# Nanobody substitutions against UPF0336 protein TWT_721

The target was the UPF0336 protein TWT_721 from *Tropheryma whipplei*.

Target sequence: MTQKVEFPPRHVTEEKLMEFARAVHTQNKIYHSTAAATSSGYPGLVAVPTFGAVWVGQILEYIISSDLNIDYSHIVHGEQHFLYKRPIFAGDILRPILRIKRDRAFGNARQIVLEVTLLSEGSNDDVLVMTITLIVRGKA

Starting nanobody, numbered sequentially along the chain: EVQLVESGGGLVQPGRSLTLSCAASGFSVSDYSMGWYRQAPGKQRELVAAIGKSWEVYADSVKGRFTISRDNAKNSIYLQMNSLRPEDTALYYCAAKKTRELKMYWGQGTQVTVSS

The two are predicted to dock like this:
Amino acid sequence: MTQKVEFPPRHVTEEKLMEFARAVHTQNKIYHSTAAATSSGYPGLVAVPTFGAVWVGQILEYIISSDLNIDYSHIVHGEQHFLYKRPIFAGDILRPILRIKRDRAFGNARQIVLEVTLLSEGSNDDVLVMTITLIVRGKA
Amino acid sequence: EVQLVESGGGLVQPGRSLTLSCAASGFSVSDYSMGWYRQAPGKQRELVAAIGKSWEVYADSVKGRFTISRDNAKNSIYLQMNSLRPEDTALYYCAAKKTRELKMYWGQGTQVTVSS
């Protein structure tokens, strides 16, 4: 079993959700207005489906700084898949847990698959499972 | 030349606390990612805690009990270990790595033994 690594929980605020929604240029009012979201049947302001991206940078920064011996300059591909167990809402407090799902030679490259689960603080229910696949050139 | 010197290990009873220190020389701790790793006999070395520019992380087994910190003025990092358990028994290493470089620097380690 691969060791799990925990990052600090992050509060999902209405301000951050609206900022992200503006930055990605979405027009749907459920991402910009709590009233619009509740009128559509949600418990509050809803995160854009790509909001999981706000966690990816610090995870990768840890990974390239870790003892995995990853040469930053040789990362030639990154792929991300987000699996939501439910939407992210304003007021969520989400705690990331990282594990290395796969680390194998792949031809003349190394494939590293990261699994990052965002847990709801307190309940520990899964909210979002992100799978990040890195291809690193060079020796495996 | 880069050096990392750990101190603060010892024999303690379960439930007690220890503070480990790692003094760095030859580089500024503010320029590196720093961490604590441990290795018990017959086991692989594992991460305990690490700290970088925009992140800090803990192994699941120590979260809530251990705290990593960095003191740039003393060019040192620390590991506060509370509520120690027998399974925390290991040789604890300080490690440092500059983000874009492959070389990881290691101290010689300090022994922590948790036993009645």
């Amino acid at each position: 079993m691969t060791q799990k690594v925990e990052f600090p929980p992050r509060h999902v605020t209405e301000e951050k959700l609206m900022e992200f929604a503006r930055a990605v240029h979405t027009q749907n009012k459920i991402y910009h207005s709590t009233a619009a979201a509740t009128s559509s049947g949600y418990p509050g302001l809803v995160a854009v489906p790509t909001f999981g991206a706000v966690w990816v940078g610090q995870i990768l920064e840890y990974i390239i700084s870790s003892d995995l011996n990853i040469d930053y300059s040789h990362i030639v591909h990154g792929e991300q898949h987000f699996l939501y167990k439910r939407p992210i809402f304003a007021g969520d407090i989400l705690r990331p847990i990282l594990r290395i799902k796969r680390d194998r030679a792949f031809g003349n490259a190394r494939q590293i698959v990261l699994e990052v689960t965002l847990l709801s603080e307190g309940s520990n229910d899964d909210v979002l499972v992100m799978t990040i696949t890195l291809i690193v050139r060079g020796k495996a | 030349e880069v050096q990392l010197v750990e101190s603060g290990g010892g024999l303690v009873q379960p439930g007690r606390s220890l503070t480990l220190s790692c003094a760095a020389s030859g580089f500024s701790v503010s320029d590196y990612s720093m961490g604590w790793y441990r290795q018990a006999p017959g086991k692989q070395r594992e991460l305990v805690a690490a700290i970088g520019k925009s992140w800090e992380v803990y192994a699941d087994s120590v979260k809530g009990r251990f705290t990593i910190s960095r003191d740039n003025a003393k060019n040192s990092i620390y590991l506060q270990m509370n509520s120690l358990r027998p399974e925390d028994t290991a040789l604890y290493y300080c490690a440092a790595k500059k983000t874009r470089e492959l070389k990881m620097y290691w101290g010689q380690g300090t022994q922590v033994t948790v036993s009645s």

All structures and binding effects were computed rather than measured, and may be mistaken.

## 1. K98E and M104R

In the binder's CDR3, Lys98 had no steady target contact, while Met104 lay against target Asp67. With K98E and M104R, the variant was far less likely to bind, by the model, and the starting design remained the parent. No reliable binding geometry emerged, although arginine might have seemed a natural partner for aspartate.

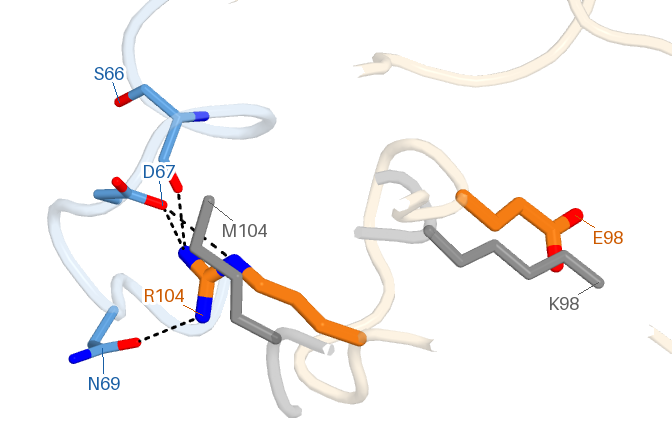
M104R and K98E with target Ser66, Asp67 and Asn69, showing old side chains in gray, new ones in orange and target residues in blue. In every panel, a dashed line is a polar contact in that particular model; the text follows the consensus of the predictions, so the two can differ.

## 2. A59I and L102S

Binder Ala59 grazed target Gln3 and Lys4, and Leu102 rested on the target loop from Asn69 to Asp71. A59I with L102S left predicted binding about the same, and the parent was kept. Ile59 pressed against Gln3 and binder Thr99 gained a hydrogen bond to target Glu61, but Ser102 hardly reached the loop and backbone hydrogen bonds to Gln3 and Lys4 disappeared. Gains and losses may have cancelled.

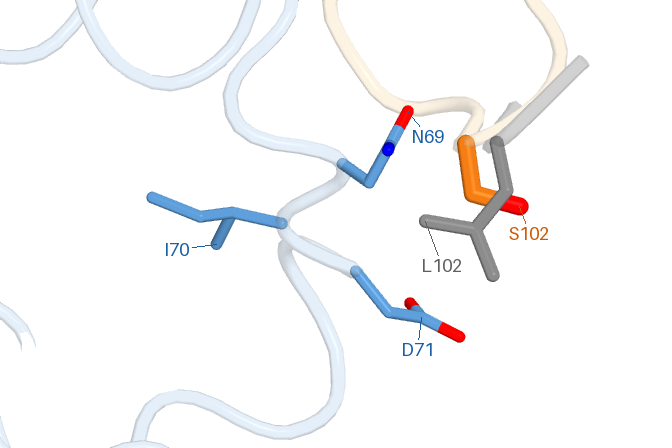
L102S with target Asn69, Ile70 and Asp71.

## 3. W55I, Y58H and K97L

Binder Trp55 covered target Glu61, Tyr62 and Ser65, and Tyr58 paired backbones with target Glu6. Binder Lys97 hydrogen-bonded to the backbone of target Ile64 and touched Ser65. The model rated the triple variant much less likely to bind, and it was dropped. It could not be placed with confidence, perhaps because a broad ring and a hydrogen-bond donor had been removed together.

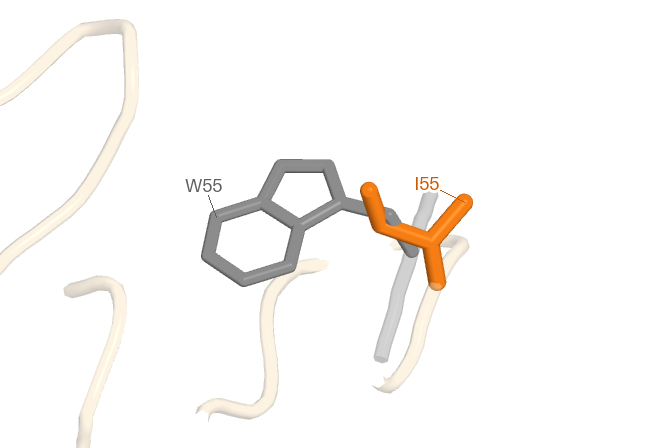
W55I, with the parent laid onto the variant's pose and no target residue near enough to draw.

## 4. S33L and K97N

Both substitutions faced a target helix, where binder Ser33 hydrogen-bonded to Ser65 and binder Lys97 to the Ile64 backbone. Binding became far less likely, by the model, so the parent stood. The variant had no well-defined position on the target. Leucine lacks a hydroxyl and asparagine lacks lysine's reach, so either could have removed a polar anchor.

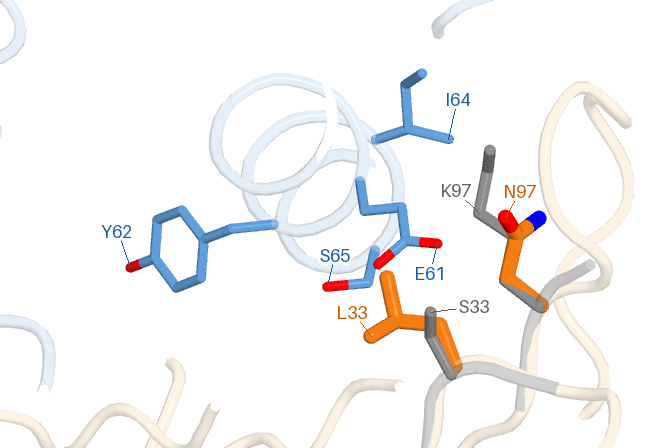
S33L and K97N with target Glu61, Tyr62, Ile64 and Ser65, the parent overlaid on the variant's pose.

## 5. R100M and M104Q

Binder Arg100 only brushed target Tyr72, whereas Met104 leaned on target Asp67. The R100M and M104Q variant was much less likely to bind, by the model, and was set aside. No dependable complex was available to explain this. Loss of Met104 was shared with variant 1, making it a plausible but unproven cause.

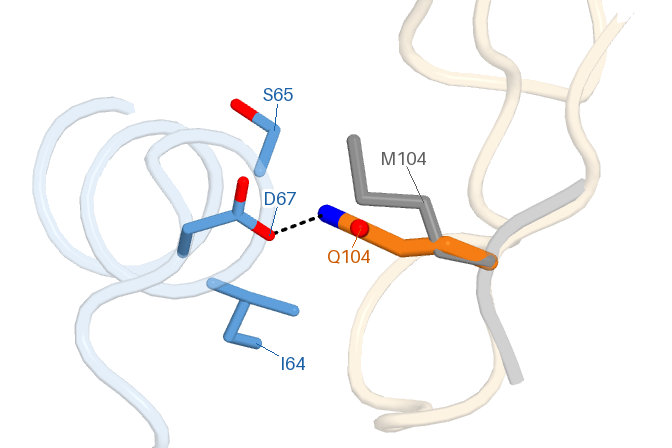
M104Q with target Ile64, Ser65 and Asp67, the parent overlaid on the variant's pose.

## 6. S33N and Y58F

Ser33 in the binder's CDR1 hydrogen-bonded to target Ser65, and Tyr58 in CDR2 held target Glu6 backbone to backbone. With S33N and Y58F, the nanobody was predicted to bind more tightly and became the parent.

Asn33 kept the hydrogen bond and also fitted against Ser65, although binder Thr99 eased away from target Ile64. Phe58 preserved the backbone pairing, which needs no hydroxyl. A somewhat larger polar residue at 33 may have filled the space better, but neither substitution was tested alone.

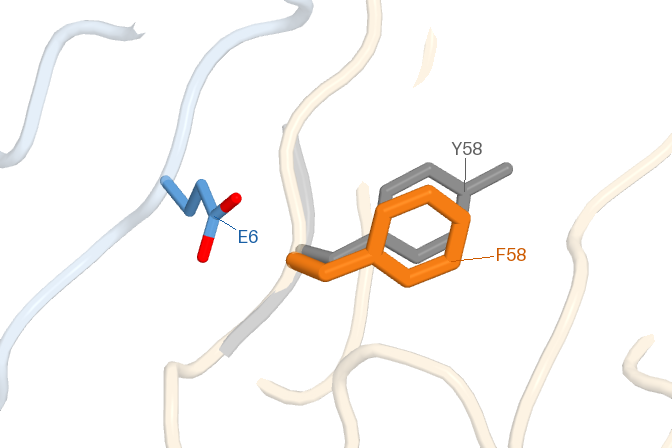
Y58F with target Glu6.

## 7. E56I and F58Y

E56I altered a binder residue that skimmed target Glu6, Phe7 and Pro8, while F58Y restored tyrosine at the backbone pairing with Glu6. Predicted binding was essentially unchanged, and the parent was retained. Ile56 stayed peripheral and Tyr58 kept the pairing. A new backbone hydrogen bond from binder Ser54 to target Gln58 and renewed Thr99 contact with target Ile64 brought no clear benefit. Neither substituted side chain appeared decisive.

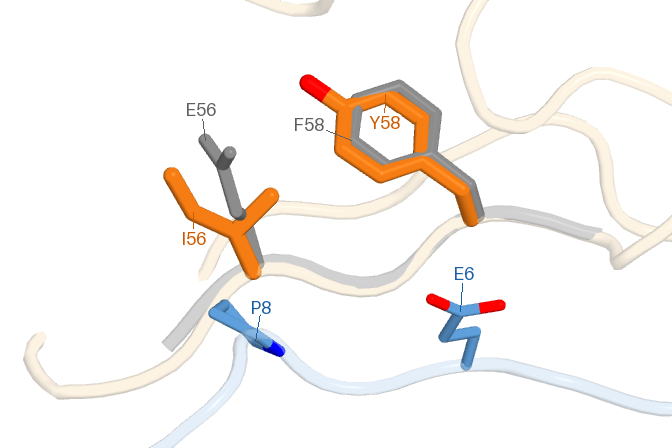
F58Y and E56I with target Glu6 and Pro8.

## 8. K97L and T99P

Binder Lys97 donated a hydrogen bond to the target's Ile64 backbone, and Thr99 lightly touched target Ile64 and Ser65. By the model, K97L with T99P made binding far less likely, and neither was kept. No trustworthy arrangement was found. Leucine could not supply lysine's hydrogen bond, and proline may have distorted CDR3.

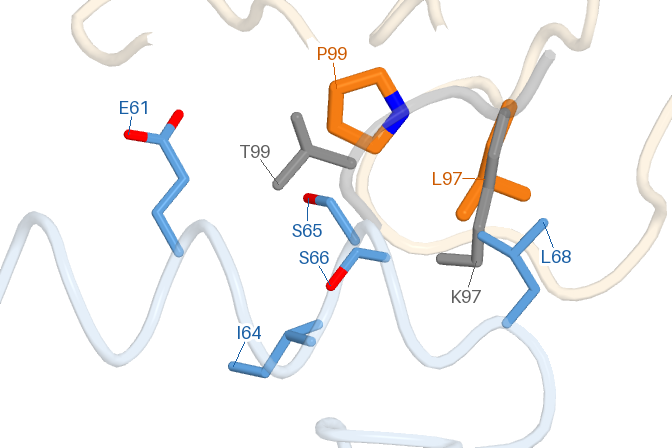
K97L and T99P with target Glu61, Ile64, Ser65, Ser66 and Leu68.

## 9. V57F and F58K

Binder Val57 sat on a hydrophobic patch formed by target Val5, Phe7 and Tyr62, next to the backbone pairing of Phe58 with target Glu6. The variant carrying V57F and F58K was much less likely to bind, by the model, and was discarded. Its placement was uncertain, but phenylalanine may have been too bulky for a site where the two backbones ran so close.

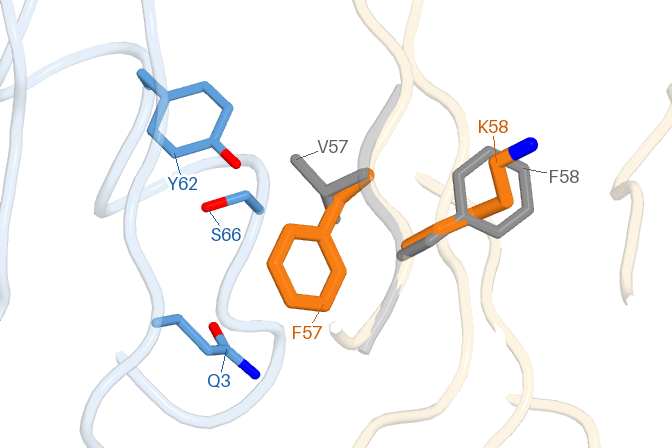
V57F and F58K with target Gln3, Tyr62 and Ser66, the parent overlaid on the variant's pose.

## 10. N33T, W55R and V57N

In the parent, Asn33 bonded to target Ser65, Trp55 lay over target Tyr62 and Ser65, and Val57 occupied the hydrophobic patch. Replacing all three made binding far less likely, by the model, and the parent stayed. The prediction gave no credible complex. Charged and polar groups at 55 and 57 probably suited this nonpolar surface poorly, though N33T may also have contributed.

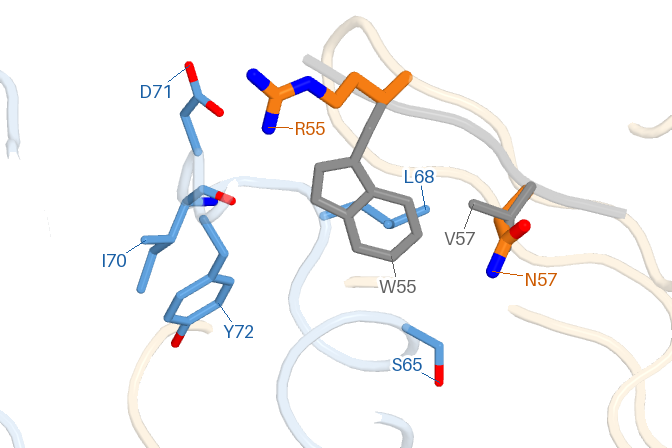
W55R and V57N with target Ser65, Leu68, Ile70, Asp71 and Tyr72, the parent overlaid on the variant's pose.

## 11. V57Y and M104K

Binder Val57 contacted target Val5, Phe7 and Tyr62, and Met104 now lay along target Ser66 and Asp67. The model judged V57Y with M104K much less likely to bind, and the pair was rejected. Its contacts could not be assigned reliably. Crowding by a ring at 57, loss of methionine's packing, or both could have been responsible.

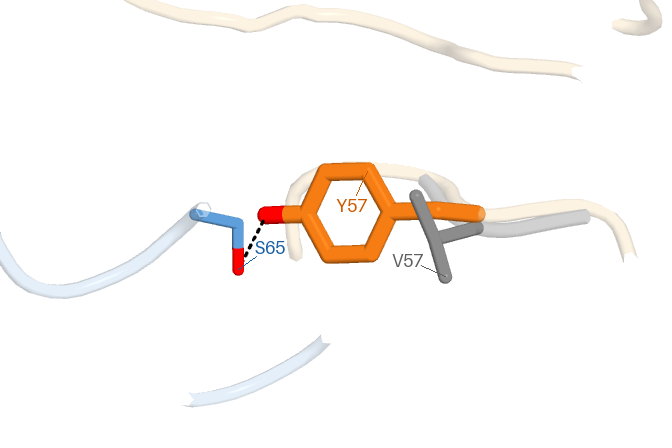
V57Y with target Ser65, the parent overlaid on the variant's pose.

## 12. V57D and L102Q

V57D changed the binder's valine on the hydrophobic patch, and L102Q changed a leucine touching target Asn69 and Asp71. This variant was far less likely to bind, by the model, and was not carried forward. It settled into no convincing orientation. Because variant 2 had tolerated a polar residue at 102, the cost of burying aspartate seemed the likelier cause.

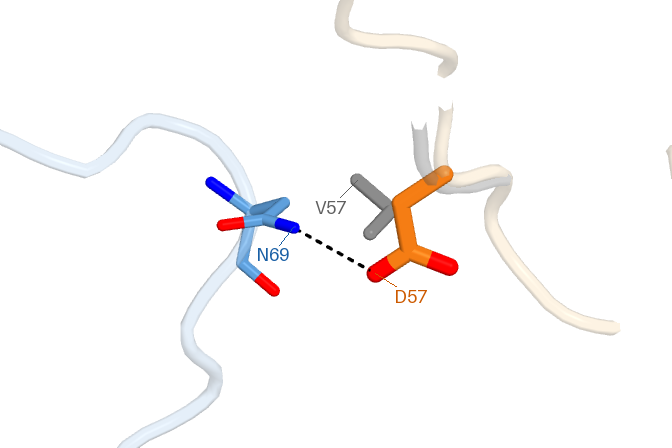
V57D with target Asn69, the parent overlaid on the variant's pose.

## 13. W55F, V57A and F58Y

Three binder residues in CDR2 changed: Trp55 on target Tyr62 and Ser65, Val57 on the hydrophobic patch, and Phe58 paired with target Glu6. The variant was predicted to bind more tightly and became the parent.

Phe55 met target Phe7, Glu61 and Tyr62, Ala57 retained Phe7 and Tyr62, and Tyr58 kept the pairing. Elsewhere in the binder, Ala50 reached Tyr62 and the backbones of Lys53 and Ser54 bonded to Glu61, while Asn33 lost its bond to Ser65. Smaller nonpolar side chains probably let the loop settle closer to the helix.

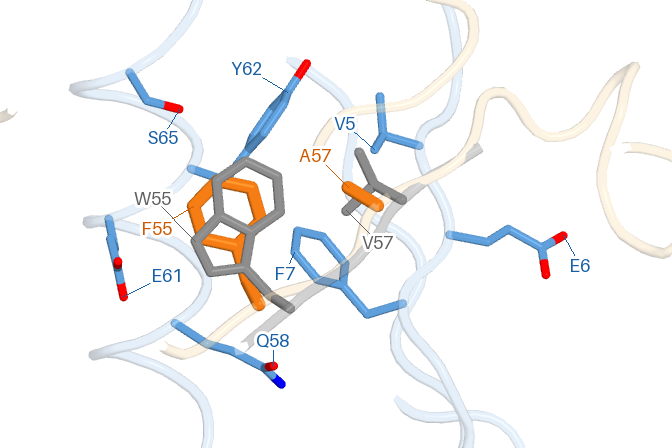
W55F and V57A with target Val5, Glu6, Phe7, Gln58, Glu61, Tyr62 and Ser65.

## 14. S54R and A59E

Binder Ser54 held target Glu61 through both backbone and side chain, while Ala59 lay at the edge of target Gln3 and Lys4. With S54R and A59E, the variant was predicted to bind far more weakly, and the parent was kept.

Arg54 formed a salt bridge with Glu61, as did binder Asp60 with Lys4, while Glu59 made little contact. However, the backbone bonds from binder positions 53 and 54 to Glu61 vanished, and binder Arg100 left target Tyr72. The ion pairs apparently could not replace a close-fitting hydrogen-bond network.

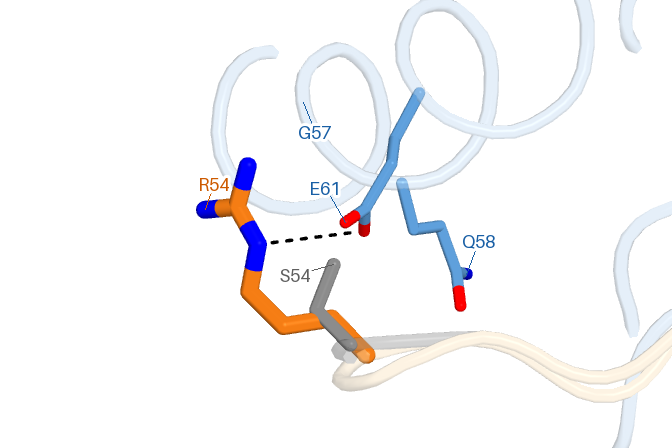
S54R with target Gly57, Gln58 and Glu61.

## 15. F55W and A57V

Binder Phe55 and Ala57 shared target Phe7 and Tyr62, with Phe55 also touching Glu61. F55W and A57V restored the larger residues while leaving Tyr58 in place. The variant was predicted to bind more weakly and was dropped.

Trp55 reached target Gln58 and Ser65 but left Phe7, and Val57 regained target Val5. Meanwhile, binder Leu47 and Ala50 lost Tyr62, and Lys53 lost its backbone bond to Glu61. This reversal isolated the benefit of the smaller pair, though not of either member, and supported the idea of a closer fit.

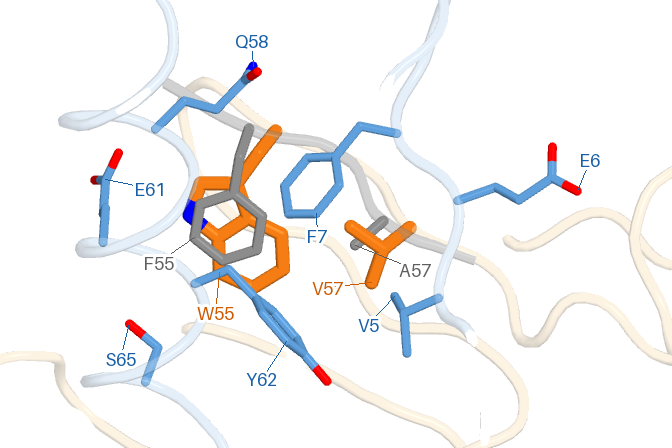
F55W and A57V with target Val5, Glu6, Phe7, Gln58, Glu61, Tyr62 and Ser65.

## 16. K53S and T99L

Binder Lys53 engaged target Glu61 only through its backbone, and Thr99 had no persistent contact. With K53S and T99L, the variant was predicted to bind more tightly, and both were kept.

Ser53 added a side-chain hydrogen bond to Glu61, and Leu99 lay against Glu61 and target Ile64. Binder Asn33 gained bonds to Glu61 and target Ser65, although Leu102 lost target Asn69. The richer polar network and the new nonpolar contact may both have helped.

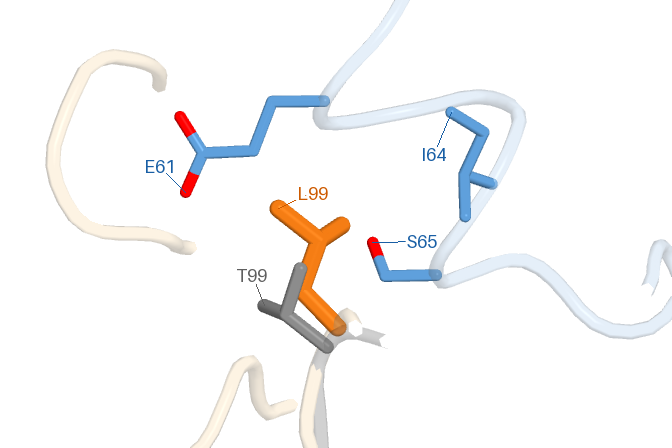
T99L with target Glu61, Ile64 and Ser65.

## What the predictions favored

Variant 16 was the best overall. Carrying S33N, K53S, W55F, V57A and T99L, it was predicted to bind far more tightly than the start, with a confidently modelled interface.

Final sequence: EVQLVESGGGLVQPGRSLTLSCAASGFSVSDYNMGWYRQAPGKQRELVAAIGSSFEAYADSVKGRFTISRDNAKNSIYLQMNSLRPEDTALYYCAAKKLRELKMYWGQGTQVTVSS

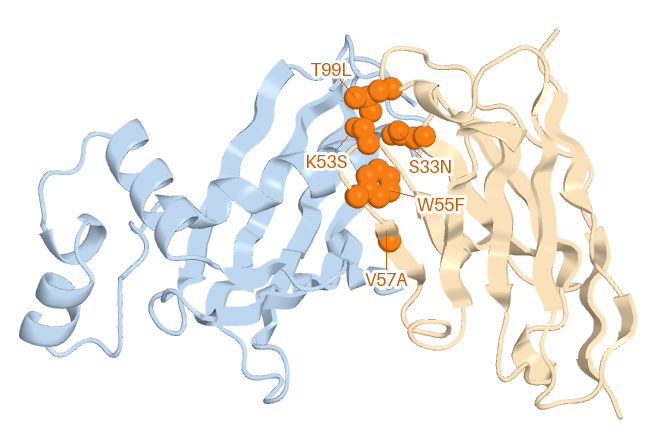
The final complex, with the target in pale blue, the binder in pale orange and side chains differing from the start as orange spheres.

The predictions favored short polar side chains around target Glu61, supplied by binder Asn33, Ser53 and Ser54. Over target Phe7 and Tyr62, they preferred the compact nonpolar pair Phe55 and Ala57, with Leu47 and Ala50 also touching Tyr62. Binder positions 58 and 60 paired backbones with target Glu6 and Lys4, and either tyrosine or phenylalanine served at 58. In CDR3, Lys97 provided a donor for the target's Ile64 backbone, Leu99 a nonpolar surface for the helix, and Met104 flexible packing beside target Asp67.

The predictions disfavored variants with aromatic or polar residues at binder position 57, nonaromatic residues at 55, arginine at 54, or replacements of Lys97 or Met104, although each came with other substitutions. Overall, close fit and preserved hydrogen bonds appeared to matter more than added bulk or complementary charge.